# Tuning a minibinder against a winged helix-turn-helix regulator

The target was a winged helix-turn-helix transcriptional regulator from Bacteroidota: MGGRWKINMLSYLLNEGKLRYSELRKKLVGISERMLIAKLKELEQDNLITRIVYQQVPPKVEYELTVLGRSLEEILTLRDKWGEDNLPESML

The starting design was a minibinder of 85 residues: SSDEAILQFFVRILKYLKAKKTEPAKQLFVVLSRIFLEMTNDDDNLAEIDAILADSEADRAAVLESDDDGAVERYFRKLYRKKHA

The site was largely helical. Binder helix 1 lay along the target from Glu74 to Met91, passing Ile75, Leu78 and Trp82. Binder helix 2 ran from target Leu68 and Leu72, past Asp46, to the target's N-terminal region around Gly3 and Lys6.

All structures and outcomes here were predicted by computation, and none was verified by measurement. Each variant was made from, and compared with, the best design so far, called the working design.

## Helix 2 and the target's N-terminal region

The first variant carried E38L. Binder Glu38 had formed a salt bridge with target Lys6 and a backbone hydrogen bond with Met1, while lying near the like charge of Glu42. The mutation was predicted to make the binder much looser than the starting design. The variant could not be placed reliably on the target. Losing the charge pair with Lys6 probably cost more than any relief from repulsion by Glu42 could repay.

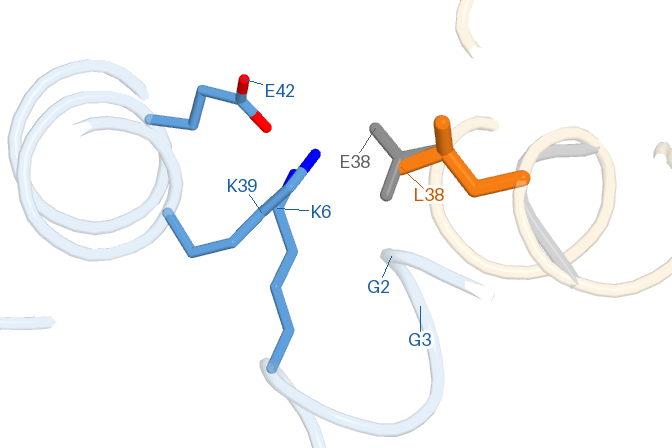
E38L is laid onto the earlier design's pose, with the old side chain gray, the new one orange, and target residues including Lys6, Lys39 and Glu42 blue. These views use one predicted model apiece and draw its polar contacts as dashes; the text follows the consensus of the predictions, so the two can differ.

The next variant combined I35K and L46M. Binder Ile35 had rested against target Gly3 and Ile7, while binder Leu46, in helix 3, only grazed target Glu42. With these mutations, the modelled interaction was severely undermined, and no dependable pose emerged. A lysine pushed into a nonpolar contact near target Lys6 was a plausible cause, although neither mutation was tested alone.

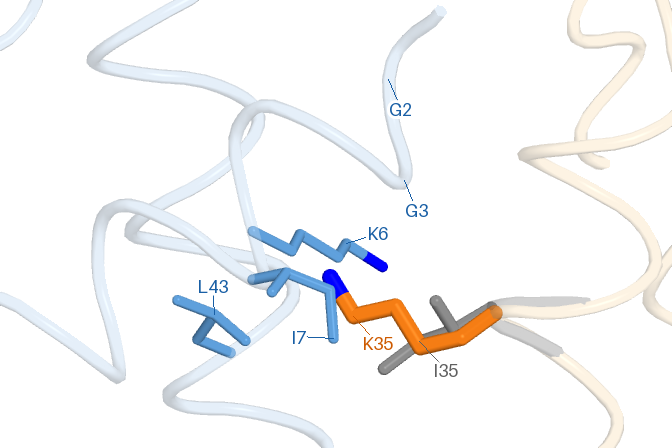
I35K is superimposed on the earlier design's pose beside target Gly3, Lys6 and Ile7.

P24M and M39A altered opposite ends of helix 2. Binder Pro24, in the preceding loop, had brushed target Leu68 and Ser71, and binder Met39 had lain against target Gly3 and Met91. This variant was predicted to bind about as effectively as the working design and was not kept. Met24 met target Val67 and Leu68, while Ala39 retained only Met91. Either both changes were tolerated, or a gain at one offset a loss at the other.

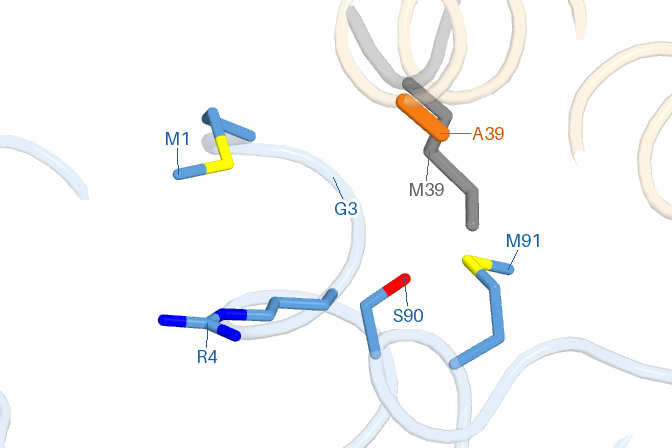
M39A is shown with target Met1, Gly3 and Met91.

L28Y came together with R34Y. Binder Leu28 had nestled against target Leu68 and Leu72, and binder Arg34 had made a salt bridge with target Asp46. The pair was expected to make the binder far looser, and the complex had no trustworthy arrangement. A bulky ring may have crowded the target leucines, the lost charge pair may have mattered, or both.

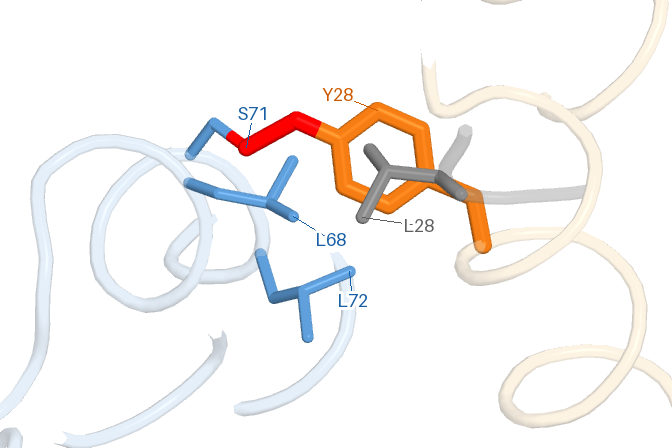
L28Y is shown beside target Leu68, Ser71 and Leu72.

E38N put a shorter, neutral amide in place of the binder glutamate that paired with target Lys6. Due to this mutation, the computed interaction was undermined. Asn38 kept the backbone hydrogen bond to target Met1 and made a hydrogen bond to Lys6 instead of the salt bridge. The milder penalty than with leucine suggested that a polar group could partly stand in for the negative charge.

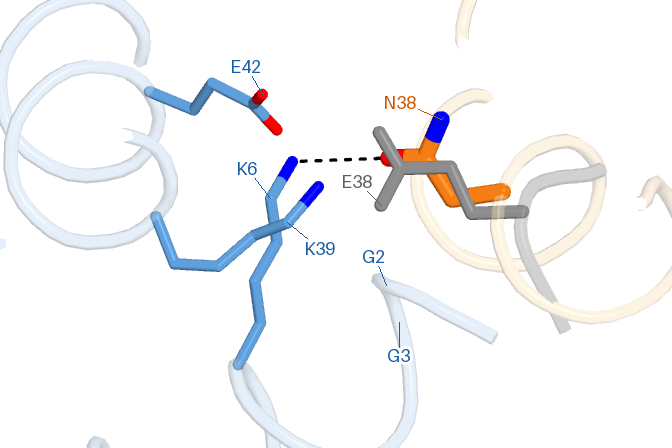
E38N is shown among target Gly3, Lys6, Lys39 and Glu42.

## The two ends of the binding face

Near the start of binder helix 1, A5I enlarged an alanine that had touched target Pro88. As a variant of the working design, it was predicted to be an equally effective binder, and Ala5 stayed. Ile5 reached target Leu87 as well as Pro88, but extra contact at this peripheral loop apparently added little.

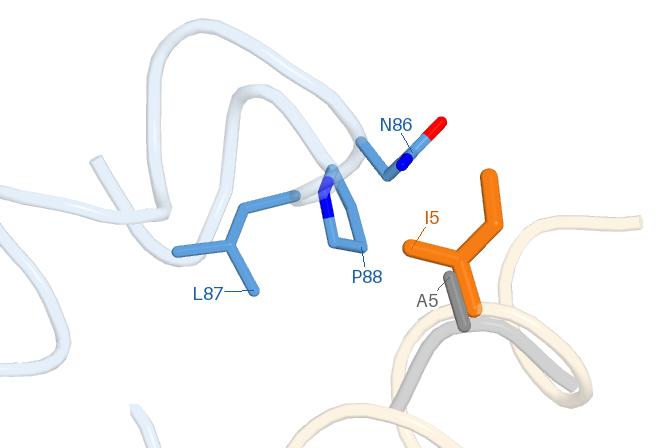
A5I is shown next to target Asn86, Leu87 and Pro88.

E38Y exchanged the binder's acidic partner of target Lys6 for an aromatic residue. In the prediction, this made the binder much looser, with no reliable placement. Tyrosine can form hydrogen bonds, but it lacks the charge, and its ring probably fitted less readily here than the small asparagine had.

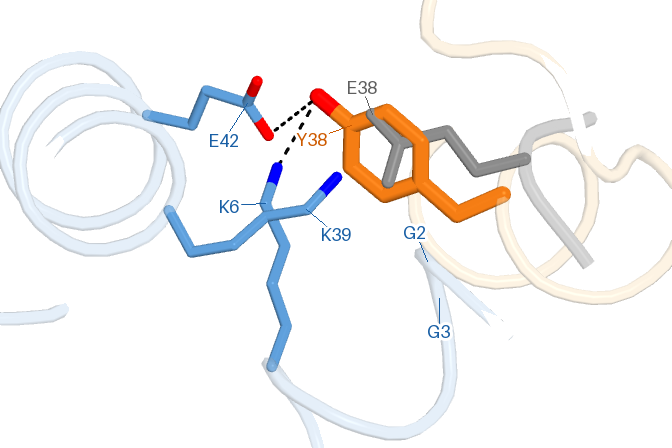
E38Y is shown with target Gly3, Lys6, Lys39 and Glu42.

L28I shifted the branch point of the binder side chain lying against target Leu68 and Leu72. The modelled interaction was essentially undisturbed, and Leu28 was retained. Ile28 touched the same leucines, and binder Tyr16 picked up a contact with target Leu78. The patch seemed to accept either shape of a medium-sized aliphatic residue.

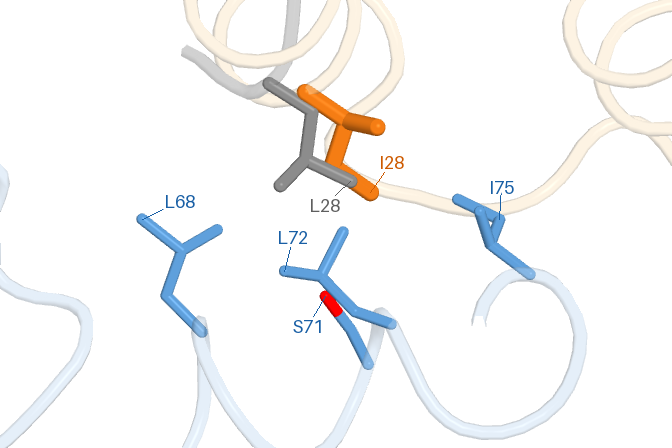
L28I is shown against target Leu68, Leu72 and Ile75.

Y16K and L28S changed both helices at once. Binder Tyr16 had leaned on target Glu74 and hydrogen-bonded to it, while binder Leu28 had covered target Leu68 and Leu72. This variant was computed to be a weaker binder, and its pose was uncertain. Small, polar serine may have left the leucines poorly covered, but its effect could not be separated from that of the lysine.

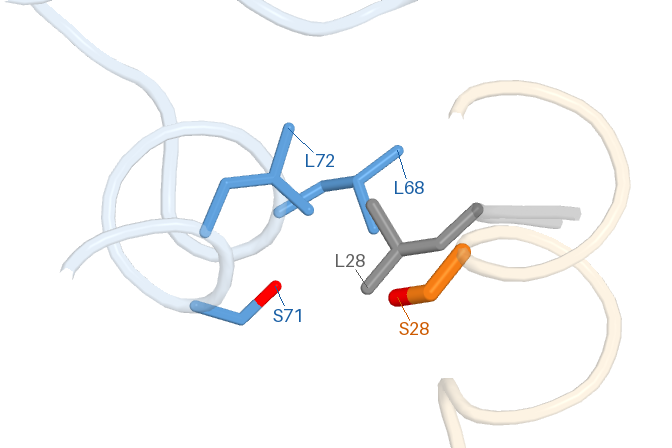
L28S is shown near target Leu68, Ser71 and Leu72.

Y16W and M39E enlarged the binder's ring beside target Glu74 and put an acid where methionine had touched target Gly3 and Met91. Together they were predicted to make the binder far looser, leaving no credible pose to inspect. Since alanine had been tolerated at position 39 alongside P24M, burying a charge seemed a likelier problem than losing methionine. The tryptophan could also have contributed.

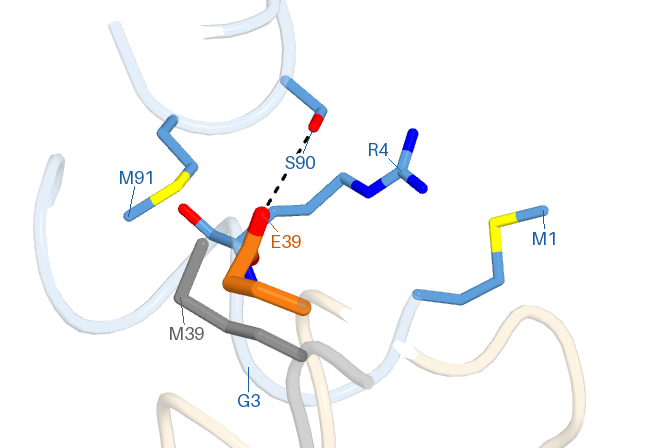
M39E is shown with target Gly3, Arg4 and Met91.

## The middle of helix 1

I13A trimmed a binder isoleucine that had pressed against target Ile75. Due to this mutation, the predicted interaction was reinforced, and the variant became the working design. Ala13 still touched Ile75, while the hydrogen bonds from binder Tyr16 to target Glu74 and from the backbone of binder Glu38 to target Met1 disappeared. These contacts did not explain the gain, though a smaller side chain may have let the helices settle together more comfortably.

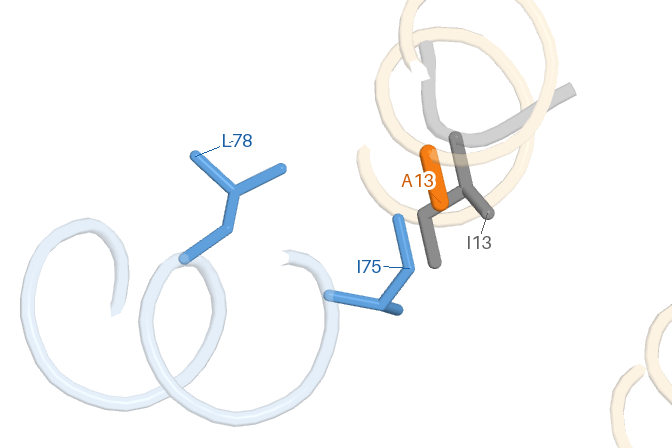
I13A is shown facing target Ile75 and Leu78.

R12H and T40V were made on this new background. Binder Arg12 now lay against target Trp82, and binder Thr40 had only a glancing contact with target Met1. The variant was expected to be an equally effective binder and was not carried forward. His12 kept the Trp82 contact, Val40 had no steady partner, and binder Glu38 gained packing against target Lys6 and a salt bridge with Lys39. Histidine, like arginine, offers a flat group to an aromatic ring, which may explain the tolerance.

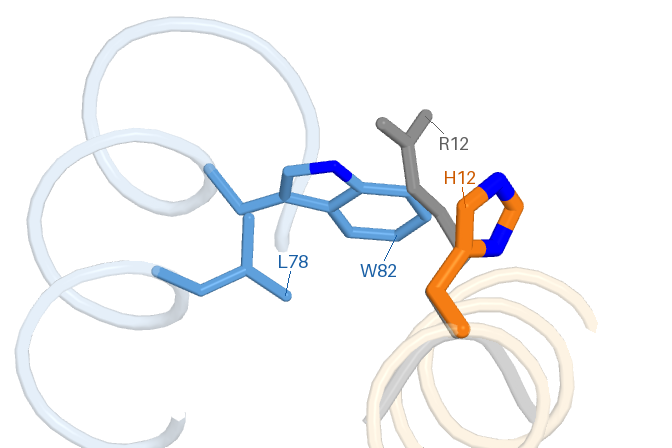
R12H is shown beside target Leu78 and Trp82.

R12V and E38R shortened the binder side chain on target Trp82 and reversed the charge of the one paired with target Lys6. They made the binder much looser in the prediction, and no pose could be assigned with confidence. Arg38 would plausibly be repelled by target Lys6 and Lys39, despite the nearby Glu42. That reading agreed with the other replacements of Glu38, although R12V might have shared the blame.

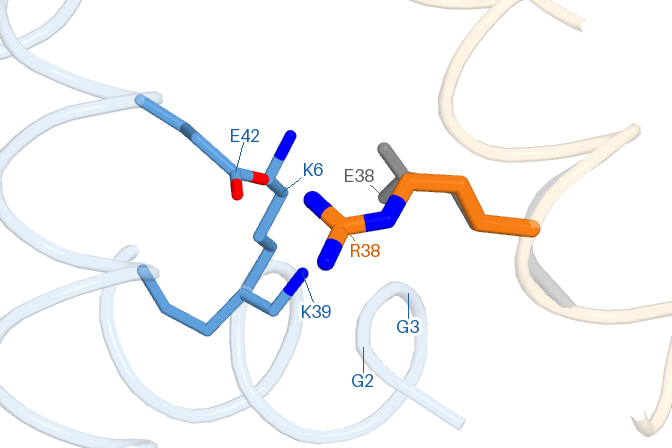
E38R is laid onto the earlier design's pose near target Lys6, Lys39 and Glu42.

## Beside target Asp46 and Glu74

V31R put a long, charged side chain where binder Val31 had sat against target Asp46 and Leu48. With this mutation, the modelled interaction was undermined. Arg31 kept those contacts and added a hydrogen bond to the backbone of Asp46, and binder Glu38 regained its backbone bond to target Met1. The added bonds did not account for the result; the cost of confining arginine and stripping away its water may have outweighed them.

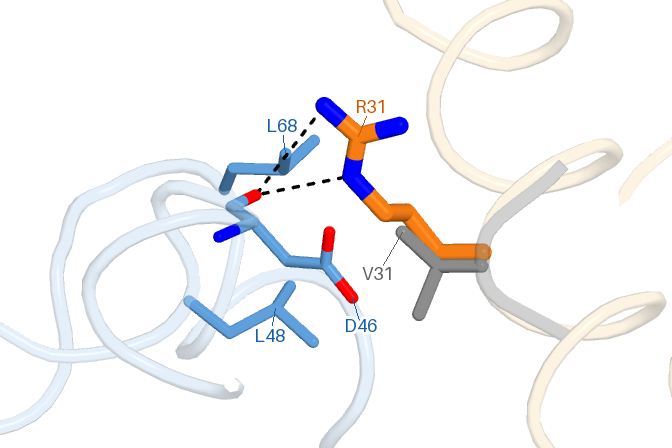
V31R is shown with target Asp46, Leu48 and Leu68.

Y16I replaced a binder tyrosine that still rested on target Glu74 but no longer hydrogen-bonded to it. This variant was predicted to be a stronger binder and became the working design, carrying I13A with it. Ile16 also rested on Glu74, so the contacts offered no clear explanation. A compact aliphatic group may have fitted the nonpolar stem of the glutamate better than the ring did.

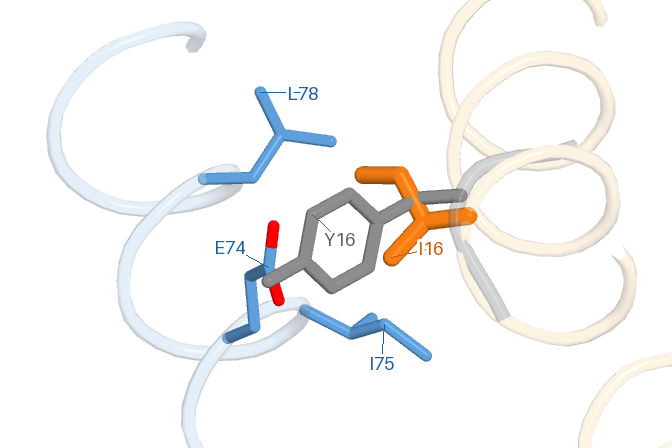
Y16I is shown alongside target Glu74, Ile75 and Leu78.

V31I was paired with N41S. In the working design, binder Val31 had touched target Asp46, and binder Asn41, in a loop, had skimmed target Met1. The mutations were predicted to make the binder tighter, and both were kept. Ile31 reached Leu48 as well as Asp46, Ser41 remained at the fringe of Met1, and binder Glu38 gained a salt bridge with target Lys39. Fuller packing at position 31 without arginine's charge was a plausible reason, but the serine's share was unknown.

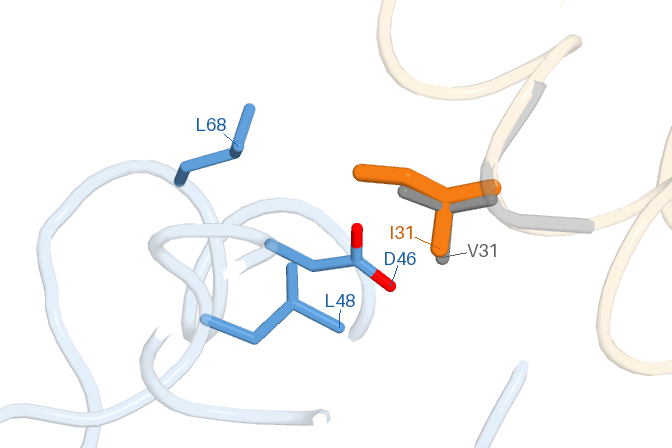
V31I is shown against target Asp46, Leu48 and Leu68.

## The whole interface

The best design overall carried I13A, Y16I, V31I and N41S, and was predicted to bind far better than the start, with a confidently modelled interface: SSDEAILQFFVRALKILKAKKTEPAKQLFVILSRIFLEMTSDDDNLAEIDAILADSEADRAAVLESDDDGAVERYFRKLYRKKHA

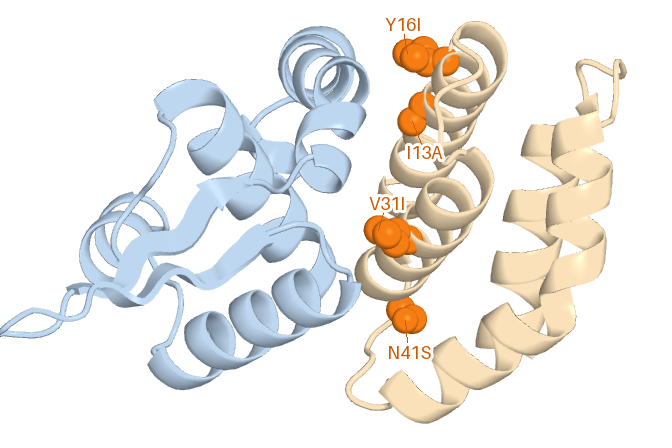
The final complex is shown with the target pale blue, the binder pale orange, and the side chains that differ from the start as orange spheres.

On binder helix 2, the predictions most clearly favored glutamate at position 38, within reach of target Lys6 and Lys39. They were also consistent with a need for aliphatic residues along this helix: leucine or isoleucine at 28 against target Leu68 and Leu72, isoleucine at 31 against Asp46 and Leu48, and isoleucine at 35 against Gly3 and Ile7.

On helix 1, they favored modest side chains, with alanine at 13 against target Ile75 and isoleucine at 16 against Glu74. Binder Phe9 and Arg12 covered target Leu78 and Trp82, while binder Lys20 and Arg34 formed salt bridges with target Glu74 and Asp46, respectively. None of these last four binder residues was changed on its own.

The predictions argued against removing or reversing the charge at binder position 38, and against arginine at 31. Less certainly, because the mutations came in pairs, they disfavored lysine at 35, glutamate at 39, and tyrosine or serine at 28. Overall, they favored side chains whose size and charge suited the local surface, and added contacts alone did not reliably improve a design.